The target was the bacterial transcriptional regulatory protein FixJ.

Target sequence: MNNKQTVYIIDDDEGIRDGLSMLFESIGQQSQSFKSGNAFLDAYNEKMTGCLVLDIRMPKMSGLEVQRKLKQLNCTMPIIFITGHGDIPMAVEAMRLGAIDFIRKPFNEQVLLDRINEALVLDEKQHATKSNEHKEKSKVDSLSTREREVFERVTDGSMNKVIAADLGISERTVEVHRSHVMEKLEARTLAQLVRIKIMYEQLA

Starting minibinder sequence: MVEEFFAKAEELREAIENDESAEKIERIQRQFMKLFIALRQNGELTEEIIDTFEEVLRASIYKLEEIEERERQ

The predicted pose of the binder on its target:
């Protein structure tokens, strides 16, 4: 319930970090601030959920470099950049690379909060999708050797007679395995099985 | 959606040229950015779309800065 998205603030300006931390505290939003990209990357782990408010221009490691490194780490948390004057090419590049927004300094607090709310909704959807994929993968992994062989052939479009011949078993036995596959994968239709197959292959 | 992107680009250009309010320009800019994001998600970004995005977004940012400076004086 009280989970659990955190707004991660990465900005080398202490005033910005303190001001944003106070803003989020005032509305009950969890936040954590970092004075540099390296500090954030050192703390990053795949269980983090929420979004980033990321300064685009920082000493040593720019916000764009942080974004690129997070992409390499498969981080799905949405990124909102905050920019100073004159950073237009960097803002455009950030948007090309997958940022969901940028906001110019000095910024309106209500505008920032609105954009953060949108980012948190997106993060929740992306996290739910990833969790669902893990659940489906576990179901496929639970298939026996024979059930897996039937699953693969059914999703390739083979009829029971062909599957039976290929595997050296009866059509009745194919039907039993097919029923178990449907049950274990919690699927009611062939179309659902095909979608699970496609998702599973993408995770391999 | 590509047509909508270029139409929105023109709408934003016109708002800038006509010296429309900061509120209106910001609203159109946000719609423009959302169309760009949708094209990116669909894998439909072309060099023309990227160049248009940079040109028009830059112009809108400069225009908003100009308006803010005028209001400060």
């Amino acid at each position: 319930m009280n989970n659990k998205q955190t707004v991660y603030i990465i900005d080398d300006d202490e005033g910005i970090r303190d001001g944003l931390s106070m803003l989020f505290e005032s509305i009950g939003q969890q936040s954590q601030s970092f004075k540099s990209g390296n500090a954030f990357l050192d703390a990053y782990n795949e269980k983090m959920t929420g979004c980033l408010v990321l300064d685009i221009r920082m000493p040593k490691m720019s916000g764009l470099e942080v974004q690129r490194k997070l992409k390499q780490l498969n981080c799905t948390m949405p990124i909102i950049f905050i920019t100073g004057h004159g950073d237009i090419p960097m803002a455009v590049e950030a948007m090309r690379l997958g940022a969901i927004d940028f906001i110019r300094k000095p910024f309106n607090e209500q505008v920032l909060l609105d954009r953060i709310n949108e980012a948190l909704v997106l993060d929740e959807k992306q996290h739910a999708t990833k969790s669902n994929e893990h659940k489906e993968k576990s179901k496929v992994d639970s298939l026996s050797t024979r059930e897996r062989e039937v699953f693969e052939r059914v999703t390739d479009g083979s009829m029971n007679k062909v599957i039976a011949a290929d595997l050296g078993i009866s059509e009745r036995t194919v039907e039993v395995h097919r029923s178990h596959v449907m049950e274990k994968l919690e699927a009611r239709t062939l179309a659902q099985l095909v979608r699970i197959k496609i998702m599973y292959e993408q995770l391999a | 959606m590509v047509e909508e992107f270029f139409a929105k680009a023109e709408e934003l250009r016109e708002a800038i040229e006509n010296d429309e309010s900061a509120e209106k320009i910001e609203r159109i800019q946000r719609q423009f950015m959302k169309l760009f994001i949708a094209l990116r998600q669909n894998g439909e970004l072309t060099e023309e779309i990227i160049d248009t995005f940079e040109e028009v977004l830059r112009a809108s940012i400069y225009k908003l800065e100009e308006i803010e400076e005028r209001e400060r004086q």

All structures and binding effects here were computed rather than measured, so experiments might show otherwise.

## Mutant 1: F36Y/Q41Y/E54V

In the starting binder, Phe36 lay against target Arg96, Gln41 had no lasting contact, and Glu54 rested on target Val92. According to the structural model, F36Y/Q41Y/E54V increased binding, and this mutant became the best design so far.

Tyr36 kept the packing and added a hydrogen bond to the backbone of target Arg96. Tyr41 reached target Leu122 and Gln126, while Val54 touched both Val92 and Arg96. Covering more nonpolar surface probably helped, although no single mutation could be credited.

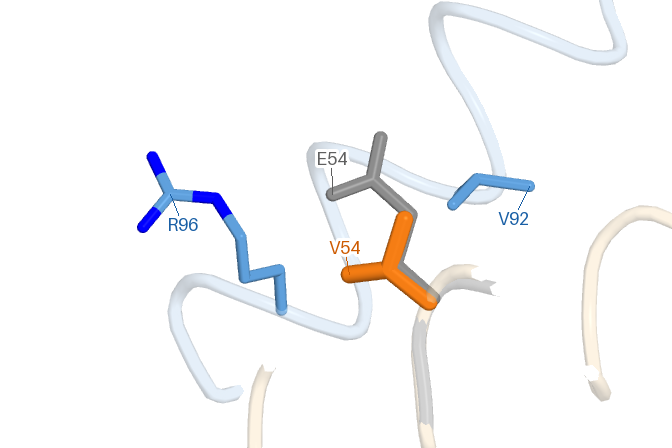
E54V beside target Val92 and Arg96, with the old binder laid onto the new pose, the old side chain gray, the new one orange and target residues blue. Only one of the repeated predictions is pictured each time, with dashes for its possible hydrogen bonds; the text follows the consensus of the predictions, so the two can differ.

## Mutant 2: R40M/Y41K/S60A

Binder Arg40 hydrogen-bonded to the target's Arg96 backbone and lay against Gly98, near the like charge of Lys71. Tyr41 covered target Leu122 and Gln126, and Ser60 had no regular partner. After R40M/Y41K/S60A, the binder was predicted to hold on far more loosely than the best design so far.

Met40 touched target Leu97 and Gly98 without the hydrogen bond, Lys41 only grazed the tyrosine's partners, and Ala60 stayed out of contact. Binder Lys34 also lost its salt bridge to target Glu118. These losses apparently outweighed any relief of charge repulsion.

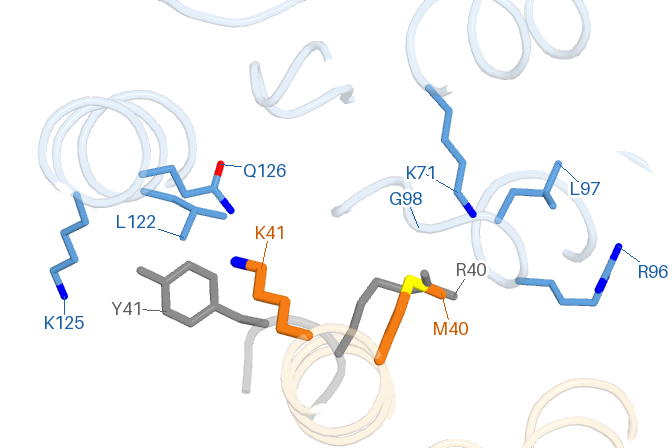
R40M/Y41K with target Lys71, Arg96, Leu97, Gly98, Leu122 and Gln126.

## Mutant 3: Y36L/E68Q

Binder Tyr36 packed against and hydrogen-bonded to target Arg96, while Glu68 formed a salt bridge with target Arg104. Introduced into the binder, Y36L/E68Q severely compromised the predicted affinity.

Leu36 merely brushed target Met95, and the neutral Gln68 found no steady partner. Removing two polar interactions at once was the likely cost.

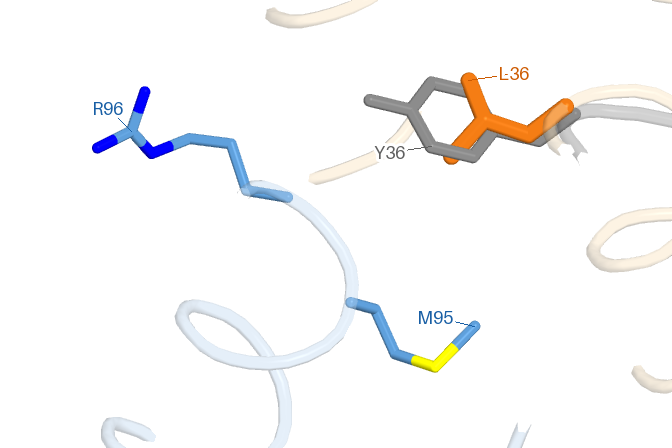
Y36L beside target Met95 and Arg96.

## Mutant 4: R30Y/Y36D

Binder Arg30 leaned on target Arg115 despite their like charges and formed a salt bridge with target Glu118. Tyr36 held target Arg96. For R30Y/Y36D, the prediction was much weaker binding than in the best design so far.

Tyr30 packed against both of the arginine's partners and hydrogen-bonded to Glu118, but Asp36 had no stable contact. Aspartate was probably too short and polar to replace the ring, and losing the salt bridge may also have hurt.

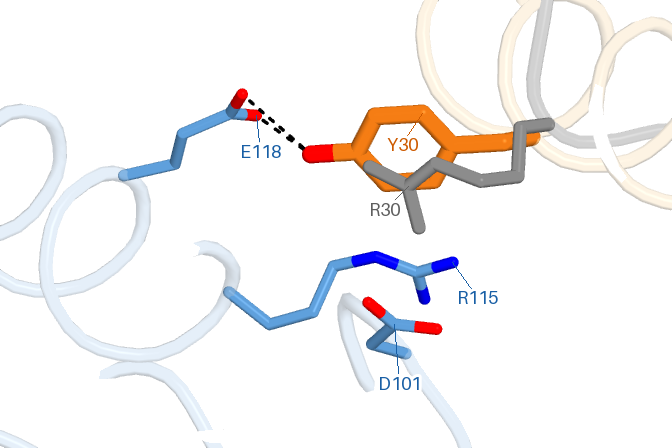
R30Y among target Asp101, Arg115 and Glu118.

## Mutant 5: Y36F/R40M/I61F

Binder Tyr36 and Arg40 both hydrogen-bonded to the backbone of target Arg96, and Ile61 sat against target Ile88 and Phe102. Placed in the best design so far, Y36F/R40M/I61F seemed highly unfavorable to modelled binding.

The binder could not be positioned reliably, so contacts could not explain the result. Chemically, the mutations removed hydrogen-bonding groups and added a bulky ring that may have fitted poorly.

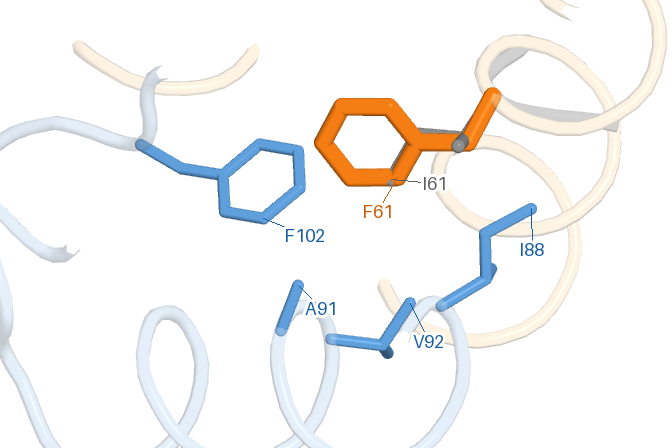
I61F with target Ile88, Ala91, Val92 and Phe102.

## Mutant 6: Y36F/Y62A

Two binder tyrosines changed: Tyr36, which bonded to target Arg96, and Tyr62, which rested on target Ile88. According to the model, Y36F/Y62A decreased binding.

Phe36, lacking the hydroxyl, only skimmed target Met95, and the small Ala62 hardly reached Ile88. Binder Arg40 gained hydrogen bonds to the target backbone, but these apparently did not make up for the two tyrosines.

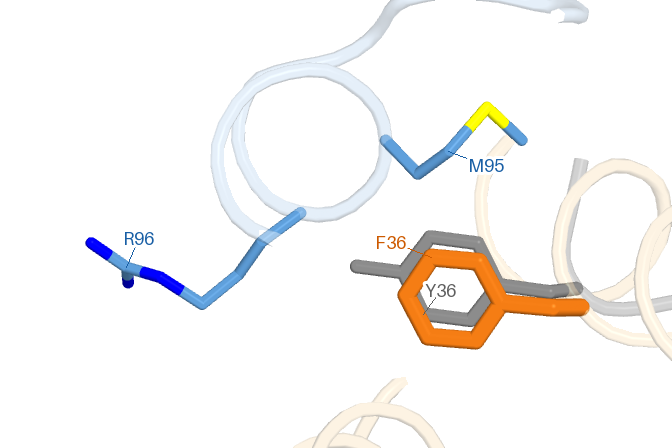
Y36F next to target Met95 and Arg96.

## Mutant 7: I37M/R40K

Binder Ile37 touched target Ile100, while Arg40 engaged target Gly98 and the Arg96 backbone. After I37M/R40K, the binder's computed grip was far looser than that of the best design so far, still mutant 1.

Met37 shifted to Gly98. Lys40 stayed against Gly98 and near target Lys71, but made no backbone hydrogen bond. This suggested that positive charge alone could not replace arginine's guanidinium group, which reaches farther and offers more hydrogen-bond donors.

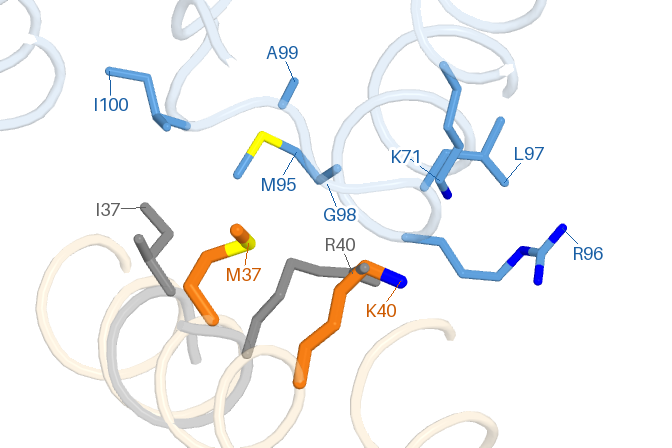
I37M/R40K with target Lys71, Arg96, Gly98 and Ile100.

## Mutant 8: R58E/I61L

On the binder's third helix, Arg58 lay against target Val92, and Ile61 against target Ile88 and Phe102. Introducing R58E/I61L improved the predicted affinity, and both mutations were carried forward.

Glu58 and Leu61 kept the same partners. Elsewhere, binder Met33 gained contact with target Asp101, while Tyr36 lost its packing and hydrogen bond with target Arg96, so that bond appeared dispensable here. Leucine may have fitted the hydrophobic patch better, but the contacts did not clearly explain the gain.

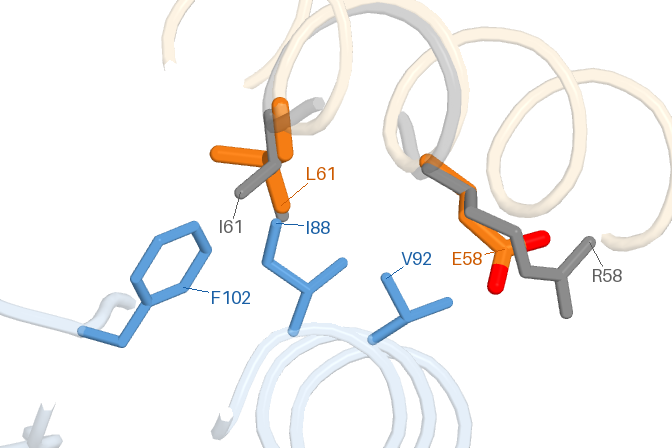
R58E/I61L beside target Ile88, Val92 and Phe102.

## Mutant 9: Y36S/E58D

Binder Tyr36 now only grazed target Met95 and Arg96, and Glu58 rested on target Val92. The prediction for Y36S/E58D was weakened binding relative to the best design so far.

Ser36 made no lasting contact, Asp58 scarcely reached target Ile88 and Val92, and binder Met33 left target Phe102. The shorter side chains probably left the interface less well filled.

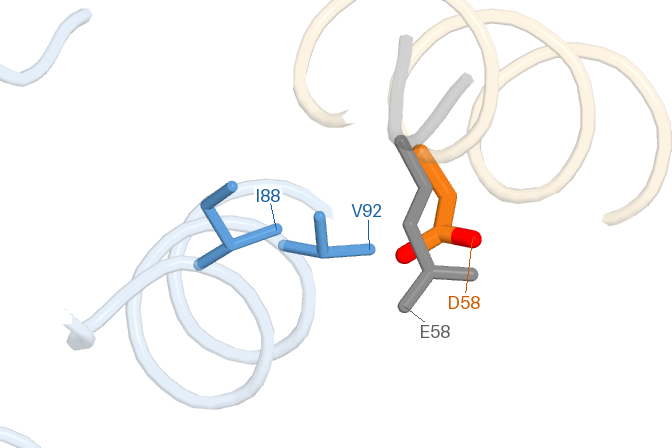
E58D near target Ile88 and Val92.

## Mutant 10: R30L/E58K

Binder Arg30 formed a salt bridge with target Asp101 and lay along target Arg115, while Glu58 touched target Val92. In the best design so far, R30L/E58K appeared unfavorable to predicted binding.

Leu30 still met Arg115 but could form no salt bridge, and Lys58 made only glancing contact with target Ile88 and Val92. Pairing with a target acid may have been worth more than avoiding Arg115's charge, though the poorer packing of Lys58 could also have been responsible.

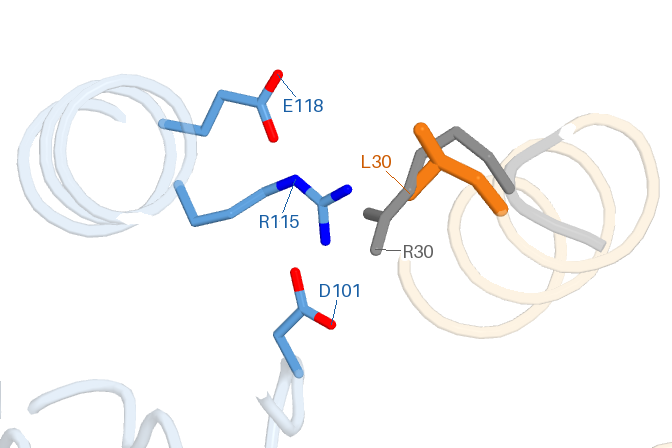
R30L among target Asp101, Arg115 and Glu118.

## Mutant 11: Y36M/Y41N

Binder Tyr36 lightly touched target Met95 and Arg96, whereas Tyr41 packed against target Leu122 and Gln126. The structural model indicated that Y36M/Y41N decreased binding.

Met36 had no steady partner, and Asn41 barely reached Leu122 and Gln126. Losing the broad ring of Tyr41 was the more visible explanation, but its effect was not isolated.

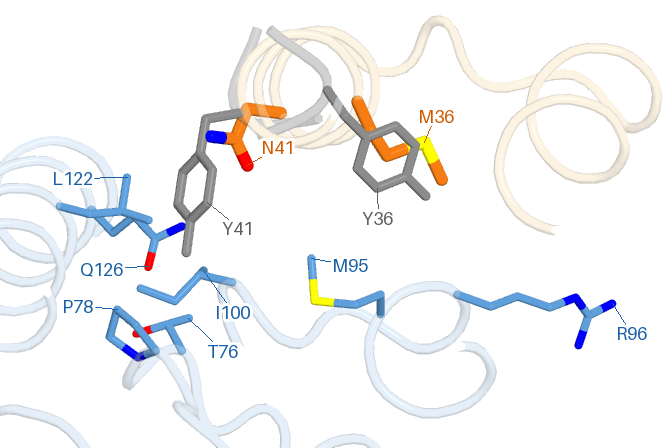
Y36M/Y41N with target Met95, Arg96, Leu122 and Gln126.

## Mutant 12: I37V/E58L

Binder Ile37 sat on target Ile100, and Glu58 on target Val92. After I37V/E58L, the binder was expected to hold on more tightly than the best design so far, and both mutations were kept.

Val37 and Leu58 retained those partners, so no new contact explained the gain. Plausibly, leucine suited the nonpolar Val92 better than glutamate, whose charge is costly to shield from water, while valine remained large enough to reach Ile100.

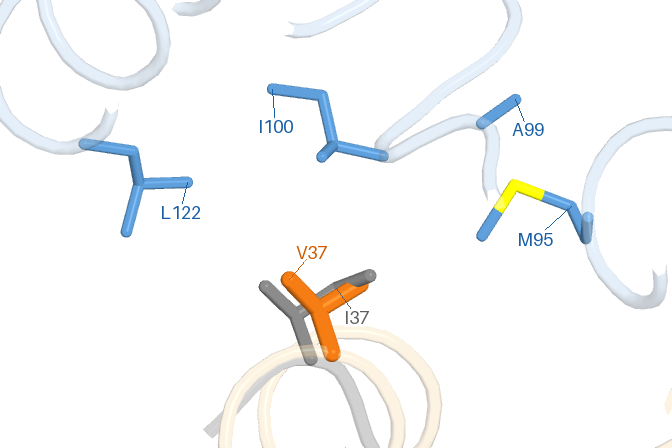
I37V with target Met95, Ala99, Ile100 and Leu122.

## Mutant 13: R30Y/V54E/L57W

Binder Arg30 paired with target Asp101 and Glu118 alongside Arg115. Val54 touched target Val92 and Arg96, and Leu57 touched target Val92 and Met95. Introduced together, R30Y/V54E/L57W gave a greatly reduced computed affinity.

Tyr30 traded the salt bridges for a hydrogen bond to Glu118, Glu54 gained a salt bridge with Arg96, and Trp57 met target Ala91, Met95 and Phe102. However, binder Met33, Tyr41 and Ile50 each lost packing. The large tryptophan may have disturbed the surrounding fit, which would illustrate how new contacts can cost existing ones.

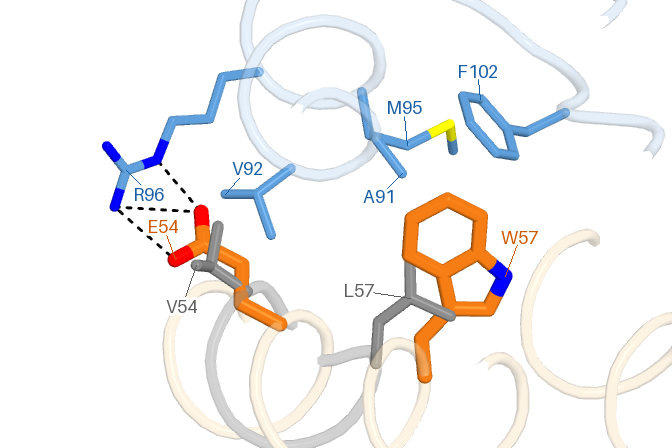
V54E/L57W with target Ala91, Val92, Met95, Arg96 and Phe102.

## Mutant 14: R40K/Y41V

Binder Arg40 now hydrogen-bonded to the target's Met95 backbone and touched Gly98, while Tyr41 spanned target Ile100, Leu122 and Gln126. For R40K/Y41V, modelled binding was weaker than in the best design so far.

Lys40 kept only Gly98, and Val41 only Leu122. The likely causes were familiar: lysine again missed the backbone hydrogen bond, and a smaller side chain covered less than tyrosine.

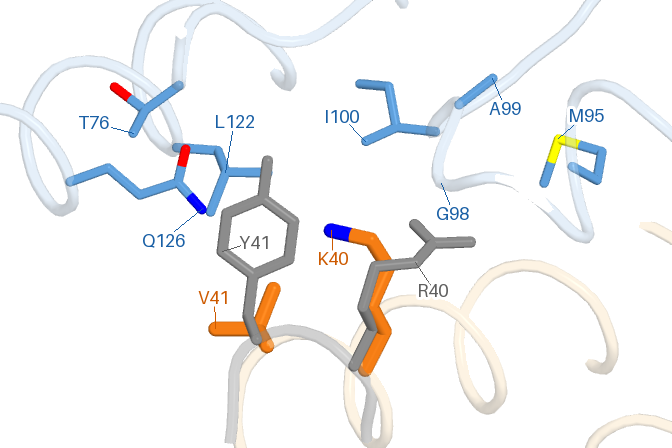
R40K/Y41V with target Met95, Gly98, Ile100, Leu122 and Gln126.

## Mutant 15: I50Y/L57V/E65Q

Along the binder's third helix, Ile50 touched target Arg96, Leu57 touched target Val92 and Met95, and Glu65 touched target Ile88. Placed in the best design so far, I50Y/L57V/E65Q seemed strongly unfavorable to predicted binding.

Gln65 stayed on Ile88, but Tyr50 only brushed Arg96, and Val57 lost Met95 and hardly reached Val92. Poorer packing at binder positions 50 and 57 was the probable cause.

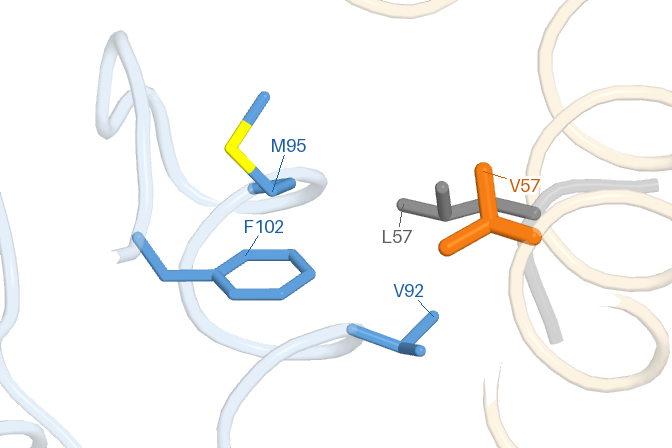
L57V near target Val92, Met95 and Phe102.

## The final design and what the target wants

Mutant 12 was the best overall, carrying F36Y/I37V/Q41Y/E54V/R58L/I61L relative to the start. Its predicted binding was far better than the starting design's, and its interface was modelled with confidence.

Final sequence: MVEEFFAKAEELREAIENDESAEKIERIQRQFMKLYVALRYNGELTEEIIDTFVEVLLASLYKLEEIEERERQ

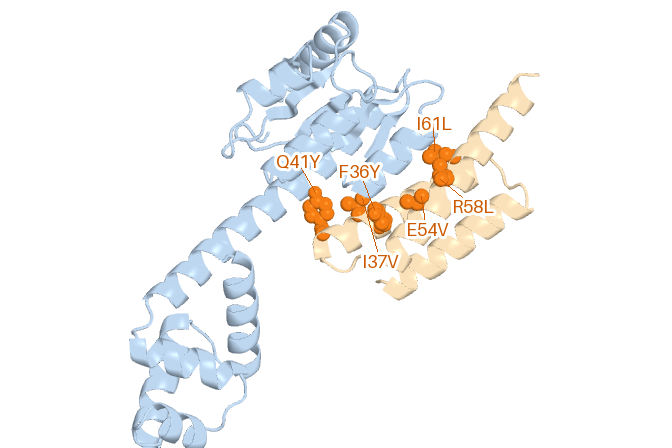
The whole final complex, with the target pale blue, the binder pale orange and side chains that differ from the start as orange spheres.

Because mutations always came in groups, individual preferences remained inferences. The predictions favored a nonpolar face against target Ile88, Val92, Met95, Ile100 and Phe102. The binder supplied it with Met33 and Val37 on its second helix, and Phe53, Val54, Leu57, Leu58, Leu61 and Tyr62 on its third, with Ile50 against target Arg96.

Around that face, they favored binder Arg40 for hydrogen bonding to the target backbone, Tyr41 for covering target Leu122 and Gln126, and Tyr36, although its final contacts did not explain why. Complementary charges completed the site: binder Arg30 with target Asp101 and Glu118, Lys34 with target Glu118, and Glu68 with target Arg104.

The predictions argued against removing the charges at binder positions 30 and 68, replacing Arg40 even with lysine, giving up the interface tyrosines, shortening Leu57, or putting aromatic rings at positions 50, 57 and 61, where medium-sized aliphatic side chains fared best.